Shaping a nanobody against the LTD domain of human lamin tail domain-containing protein 2

A tryptophan sat at the end of a strand, just ahead of a helix, in the LTD domain of human lamin tail domain-containing protein 2. This domain was the target for a 124-residue nanobody, numbered here sequentially rather than by an antibody scheme. Every structure and outcome reflects a computed view of the interface, not a laboratory measurement.

Target sequence: HWSPELLQSPTGLKIVAVSCREKFVRIFNPSQESTADLSGMVLKQLVRGFPERLYRFPPGTLLAPRHHVTVWGEATRSAKKPLRASSSREPVPLLSIRGCATLLLSPKGEVLSEHRIPR

Starting nanobody: EVQLVESGGGLVQPGGSLRLSCAASRFSVSDRNMYWVRQAPGKGLEWVSEIESKDGSTKYPDSVKGRFTISRDNAKNTLYLQMNSLRPEDTAVYYCAADGDTEDDDLSGAIAYRGQGTLVTVSS

Structure prediction before any mutation:
Amino acid sequence: HWSPELLQSPTGLKIVAVSCREKFVRIFNPSQESTADLSGMVLKQLVRGFPERLYRFPPGTLLAPRHHVTVWGEATRSAKKPLRASSSREPVPLLSIRGCATLLLSPKGEVLSEHRIPR
Amino acid sequence: EVQLVESGGGLVQPGGSLRLSCAASRFSVSDRNMYWVRQAPGKGLEWVSEIESKDGSTKYPDSVKGRFTISRDNAKNTLYLQMNSLRPEDTAVYYCAADGDTEDDDLSGAIAYRGQGTLVTVSS
């Protein structure tokens, strides 16, 4: 929050959409010709009243120039399967639409992009 | 599990042509967006072509447009890259690649699979 990194992102990657309710994050590679290597990068999501959530991109994950990648949360993936689920699982808590911060971190922990949903 | 095996690389003189092949298994090449990416010595990965699963449309960066052609043969489950008018800067390891499927992966829209690569050397 001390860095105006929006103007200085080393990779240029941008979080362009977040749905805390639908459980996805969408990242855009604005480069005209460079493929981004997402390996080891981390999405970090902070929601008031809940533990932080982390997603680490697998090795070999690439994002072509001018493409989007969508990272799907557990509940969204489960909803795409036929019902079995009673169980399911720990219910993903109904997220209040109150405040949600999502950070894209380099493998070294540097913040590359940030997206906030205001309260 | 998706598997991709590239072949057809080799040594070629500037101005020459080469055709790369990529045999896919455990998925159909028509069901996923398919790509060729390359890595020159000491450099990062560069996207060089894409064929869309839905309509078979193709895309290329300016560096190879007009010289490279991506295609697929669904009956043989094989992806191709025809490379013409090759230049020394085309020297690289070329990888066949595929995106991930939302039903099988946490991700959609990213390249999630690639083969081990085939070396193309363009040199006098």

The first mutant combined S108T and A110G in the binder's CDR3 loop. The starting design had no reliable pose, so neither original residue had assignable contacts. Predicted affinity probably decreased relative to the start. The mutant could not be placed reliably either, leaving no structural explanation, and both swaps were dropped.

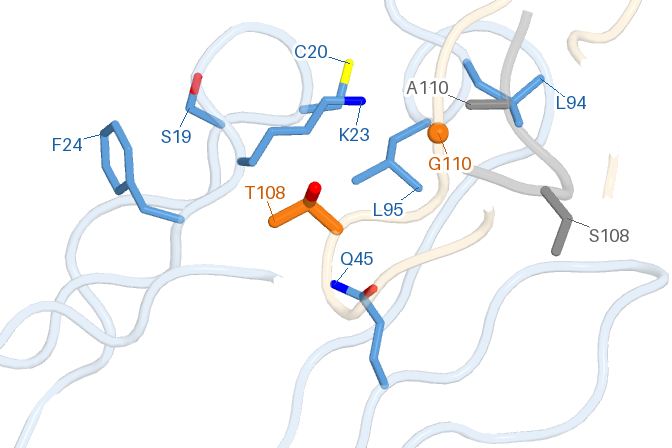
S108T and A110G near target F24, Q45 and L94, with the old binder overlaid on the new pose, old side chains gray, new ones orange and target residues blue. In every panel, a dashed line is a polar contact in that particular model; a bond that most other predictions lack is treated as absent in the text.

When D106Y and S108L were introduced into the same unplaced starting loop, modelled binding probably declined. The pose remained uncertain, and the starting design stayed in place.

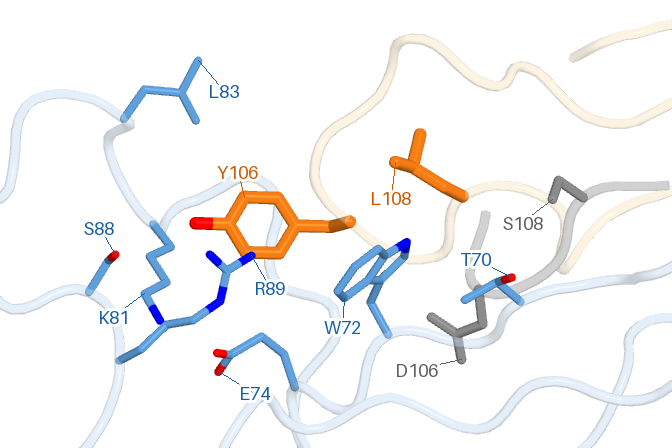
D106Y and S108L near target T70, W72 and E74, with the old binder overlaid on the new pose.

Next came D105T, at another CDR3 residue with no known partner. Against the start, the computed outcome was strongly positive for binding, and this became the best design so far. The nanobody now had a defined pose, although T105 only grazed target R77. So small a contact hardly explained the gain; removing a charge from a very acidic loop may have helped it settle against the target.

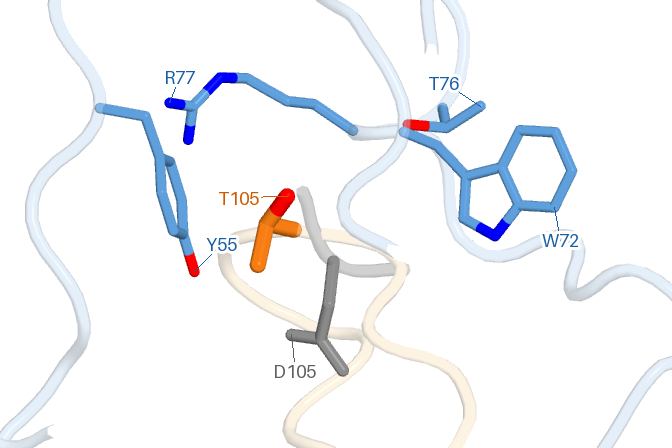
D105T near target Y55, W72 and R77, with the old binder overlaid on the new pose.

N33Y changed a CDR1 residue that had no consistent contact with the target. Predicted binding weakened relative to the best design so far, and the swap was discarded. Y33 found no partner either, but the pose shifted. Binder V37, W47 and Y113 lost contacts with target L62, P65 and G60, respectively, while new ones formed at target T35, R77 and S78. The larger ring presumably disturbed the interface indirectly.

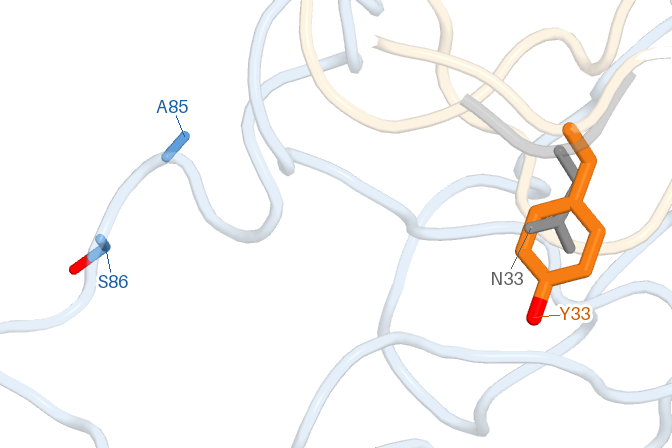
N33Y with target A85 and S86.

T102L replaced a CDR3 threonine that also lacked a regular partner. Predicted affinity was maintained, and the swap was not kept. The leucine stayed off the target too. Nearby contacts rearranged to no apparent net benefit, with binder D104 gaining a salt bridge to target R77 and binder A110 leaving target V69.

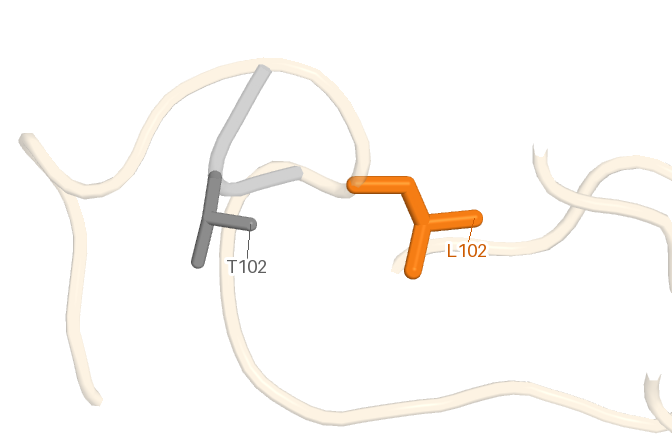
T102L, with the old binder overlaid on the new pose and no target residue close enough to draw.

D106Y was then tried alone, replacing an aspartate that lay against target W72 and T76. With it in the best design so far, modelled binding held steady, so the aspartate stayed. The tyrosine spread over target Y55, W72, G73, E74 and R77 and made a main-chain hydrogen bond with W72. Those gains may have been offset as binder V37 came away from target L62 and binder Y113 from target G60.

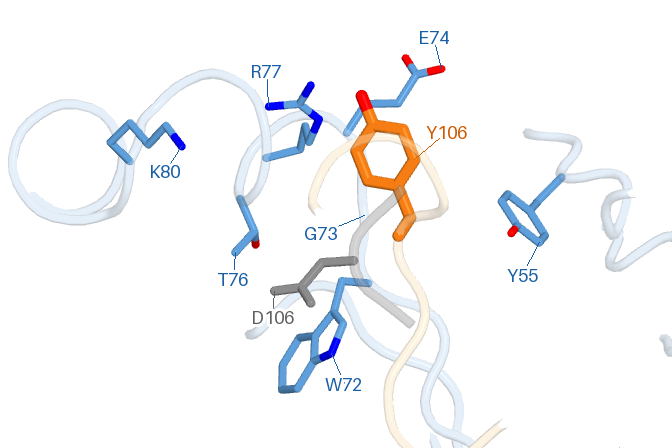
D106Y with target Y55, W72, E74 and R77.

The following mutant paired G100A with D106F. The glycine had no lasting target contact, while the aspartate still rested on target W72 and T76. The computed outcome was positive for binding, and both swaps joined D105T in the best design so far. F106 paired its backbone with target W72 and leaned on E74 and R77, and binder T105 gained a backbone hydrogen bond to target Y55. A100 stayed clear of the target but may have stiffened the loop. Neither swap could be credited alone.

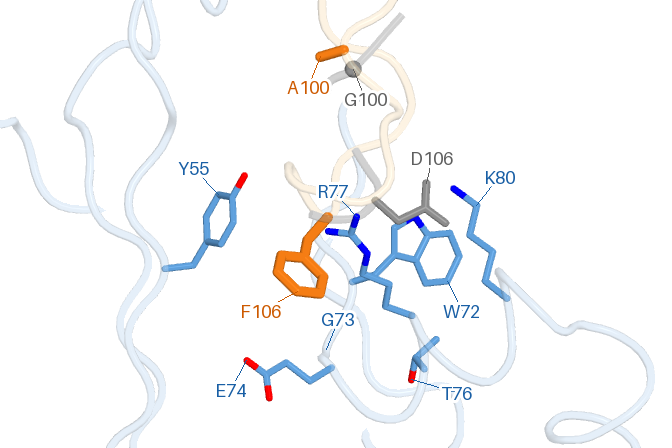
G100A and D106F with target Y55, W72, E74 and R77.

F106R put a positive charge in place of the ring lying on target E74 and R77. Predicted binding was essentially unchanged, and phenylalanine was retained. The arginine packed along target Y55, W72, G73 and E74, kept the main-chain bond to W72 and added another hydrogen bond to that residue's backbone. The position appeared to accept quite different side chains.

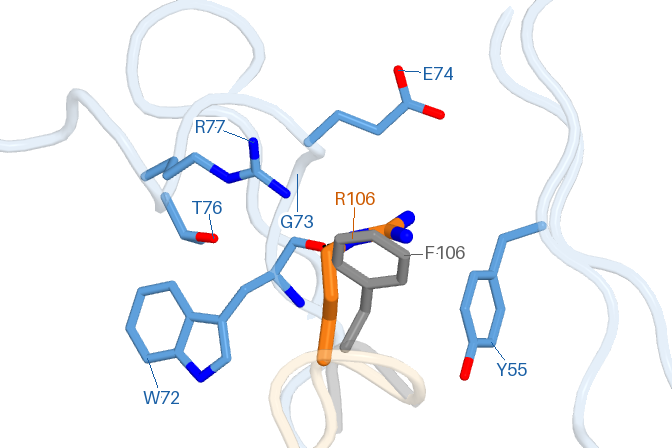
F106R with target Y55, W72, G73 and E74.

L107A shortened a leucine nestled among target Y55, F57, V69 and V71. Predicted affinity decreased sharply against the best design so far, and the swap was rejected. Alanine only brushed those residues, and binder Y113 lost its backbone bond to target G60. A methyl group was probably too small to fill this hydrophobic patch.

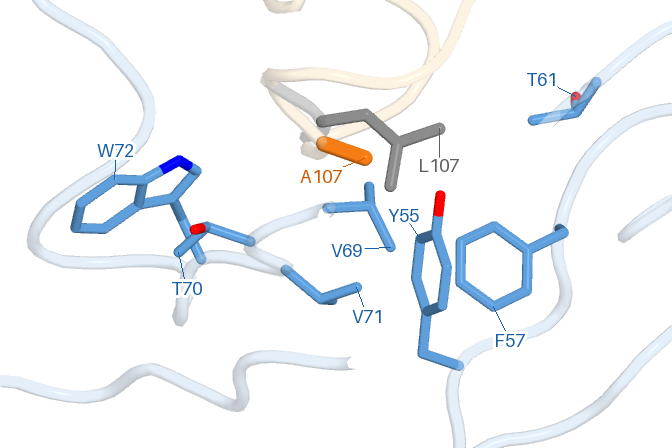
L107A with target Y55, F57, V69 and V71.

E103D and S108T came together. E103 had just reached target K81, while S108 paired its backbone with target T70 and hydrogen-bonded to W72. With both swaps introduced, modelled binding declined steeply, and neither was kept. T108 preserved the serine's bonds and D103 made a backbone bond to target R77, but binder W47 left target P65 and binder E50 lost its hydrogen bond to target H67. Either the branched threonine or the shorter acid could have altered how the binder sat.

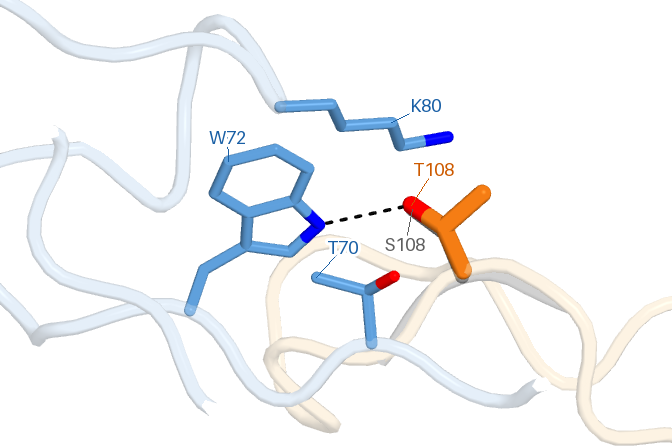
S108T with target T70, W72 and K80.

V29I enlarged a CDR1 valine with no persistent target contact. Against the best design so far, the computed outcome was flat for binding, and valine stayed. The isoleucine likewise lay outside the interface, and a new salt bridge from binder D101 to target K81 brought no evident benefit.

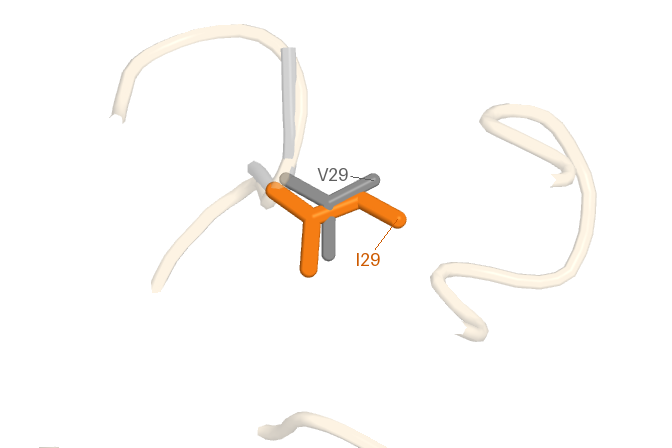
V29I, with no target residue close enough to draw.

Another mutant joined F106K with I111M. F106 had lain on target E74 and R77 with its backbone bonded to W72, and I111 had held target L62 through both packing and a main-chain bond. Predicted binding was about the same, and the pair was set aside. Both backbone bonds survived, with the lysine against target W72 and the methionine against L62 and A64. The binder's framework also picked up contacts at the target's N-terminus. The preserved backbone pairing may explain why so little changed.

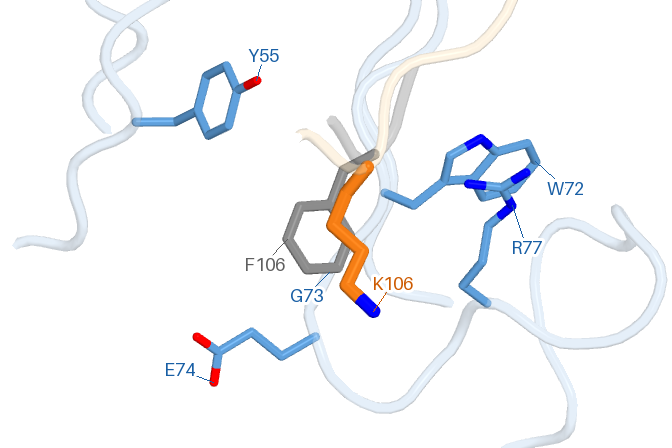
F106K with target Y55, W72, E74 and R77.

D99E lengthened an acidic residue at the start of CDR3 that had no stable target contact. Predicted affinity increased, and the swap was carried forward. E99 did not engage the target either, but binder T105 now rested on target P58, while binder A110 left target V69. An effect on loop shape was plausible, though the contacts did not establish a cause.

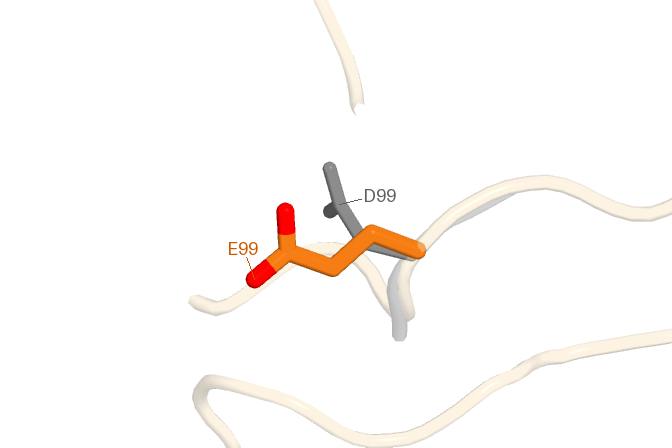
D99E, with no target residue close enough to draw.

S108L and G109L replaced the serine bonded to target T70 and W72 and a glycine that skimmed target L63, H68 and V69. When they entered the best design so far, modelled binding declined severely, and both were dropped. The nanobody no longer had a dependable pose. The leucines probably crowded a stretch that ran close to the target strand, though their separate effects were unknown.

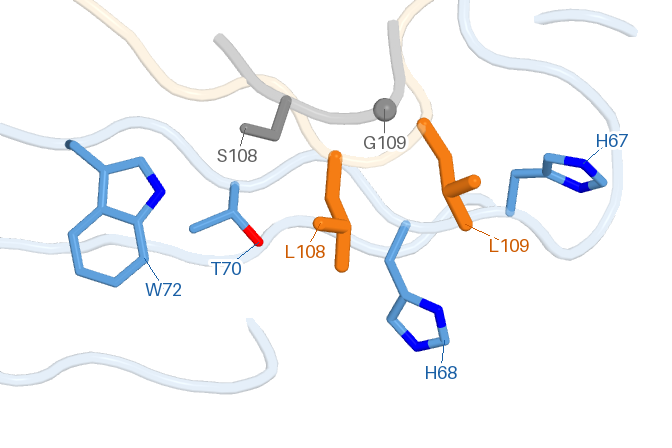
S108L and G109L with target H67, H68, T70 and W72.

L107F put an aromatic ring where leucine met target Y55, F57, V69 and V71. The computed outcome was strongly negative for binding, so leucine remained. The phenylalanine touched the same residues and reached target P58 and T61 as well, but binder V37, T105 and Y113 lost contacts with target L62, P58 and G60, respectively. Taken with L107A, this suggested a patch sized for leucine, where a larger group displaced the surrounding interface.

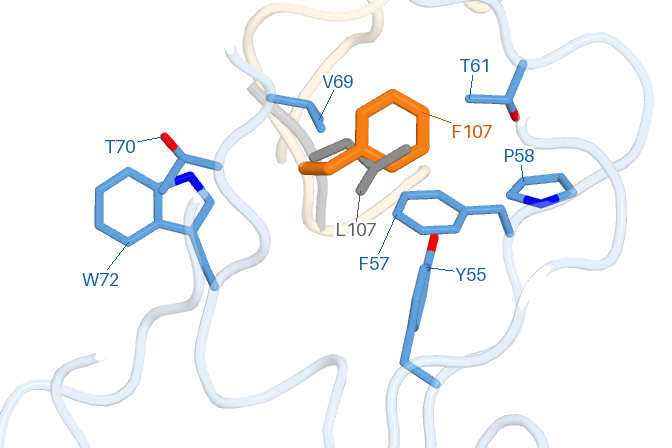
L107F with target Y55, F57, P58, T61 and V69.

The best design overall carried D99E, G100A, D105T and D106F. It had a confidently modelled interface and was predicted to bind far better than the start.

Final nanobody: EVQLVESGGGLVQPGGSLRLSCAASRFSVSDRNMYWVRQAPGKGLEWVSEIESKDGSTKYPDSVKGRFTISRDNAKNTLYLQMNSLRPEDTAVYYCAAEADTEDTFLSGAIAYRGQGTLVTVSS

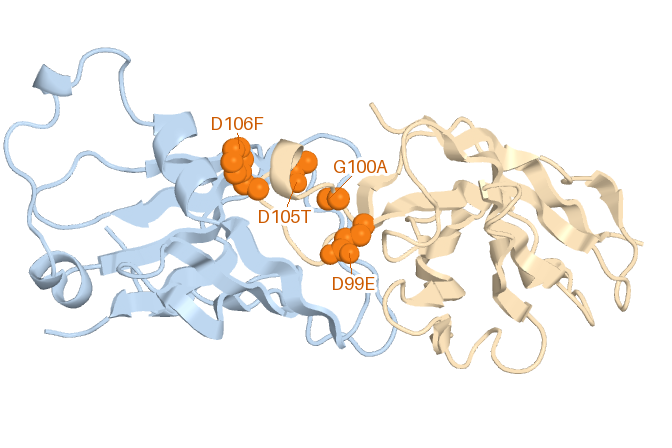
The whole final complex, with the target pale blue, the binder pale orange and side chains that differ from the start as orange spheres.

The predictions favored a CDR3 that lay along the target, with binder positions 106, 108, 111 and 113 bonded backbone to backbone with target W72, T70, L62 and G60, respectively. Leucine at 107 suited the hydrophobic patch of target Y55, F57, V69 and V71. Binder V37, L45, I111 and Y113 gathered nonpolar surface around target L62, while binder W47 covered target A64 and P65 and binder E50 hydrogen-bonded to target H67.

Within the binder's loop, the predictions preferred threonine to aspartate at 105, glutamate to aspartate at 99, and small residues at 108 and 109. Alanine at 100 and phenylalanine at 106 helped as a pair, although 106 also tolerated long, positively charged side chains. The changes to avoid were shrinking or enlarging L107, placing a bulky ring at 33 and, judging only from paired swaps, adding bulk at 108 and 109. Extra local contacts brought no predicted advantage when the binder loosened its hold around target G60 and L62.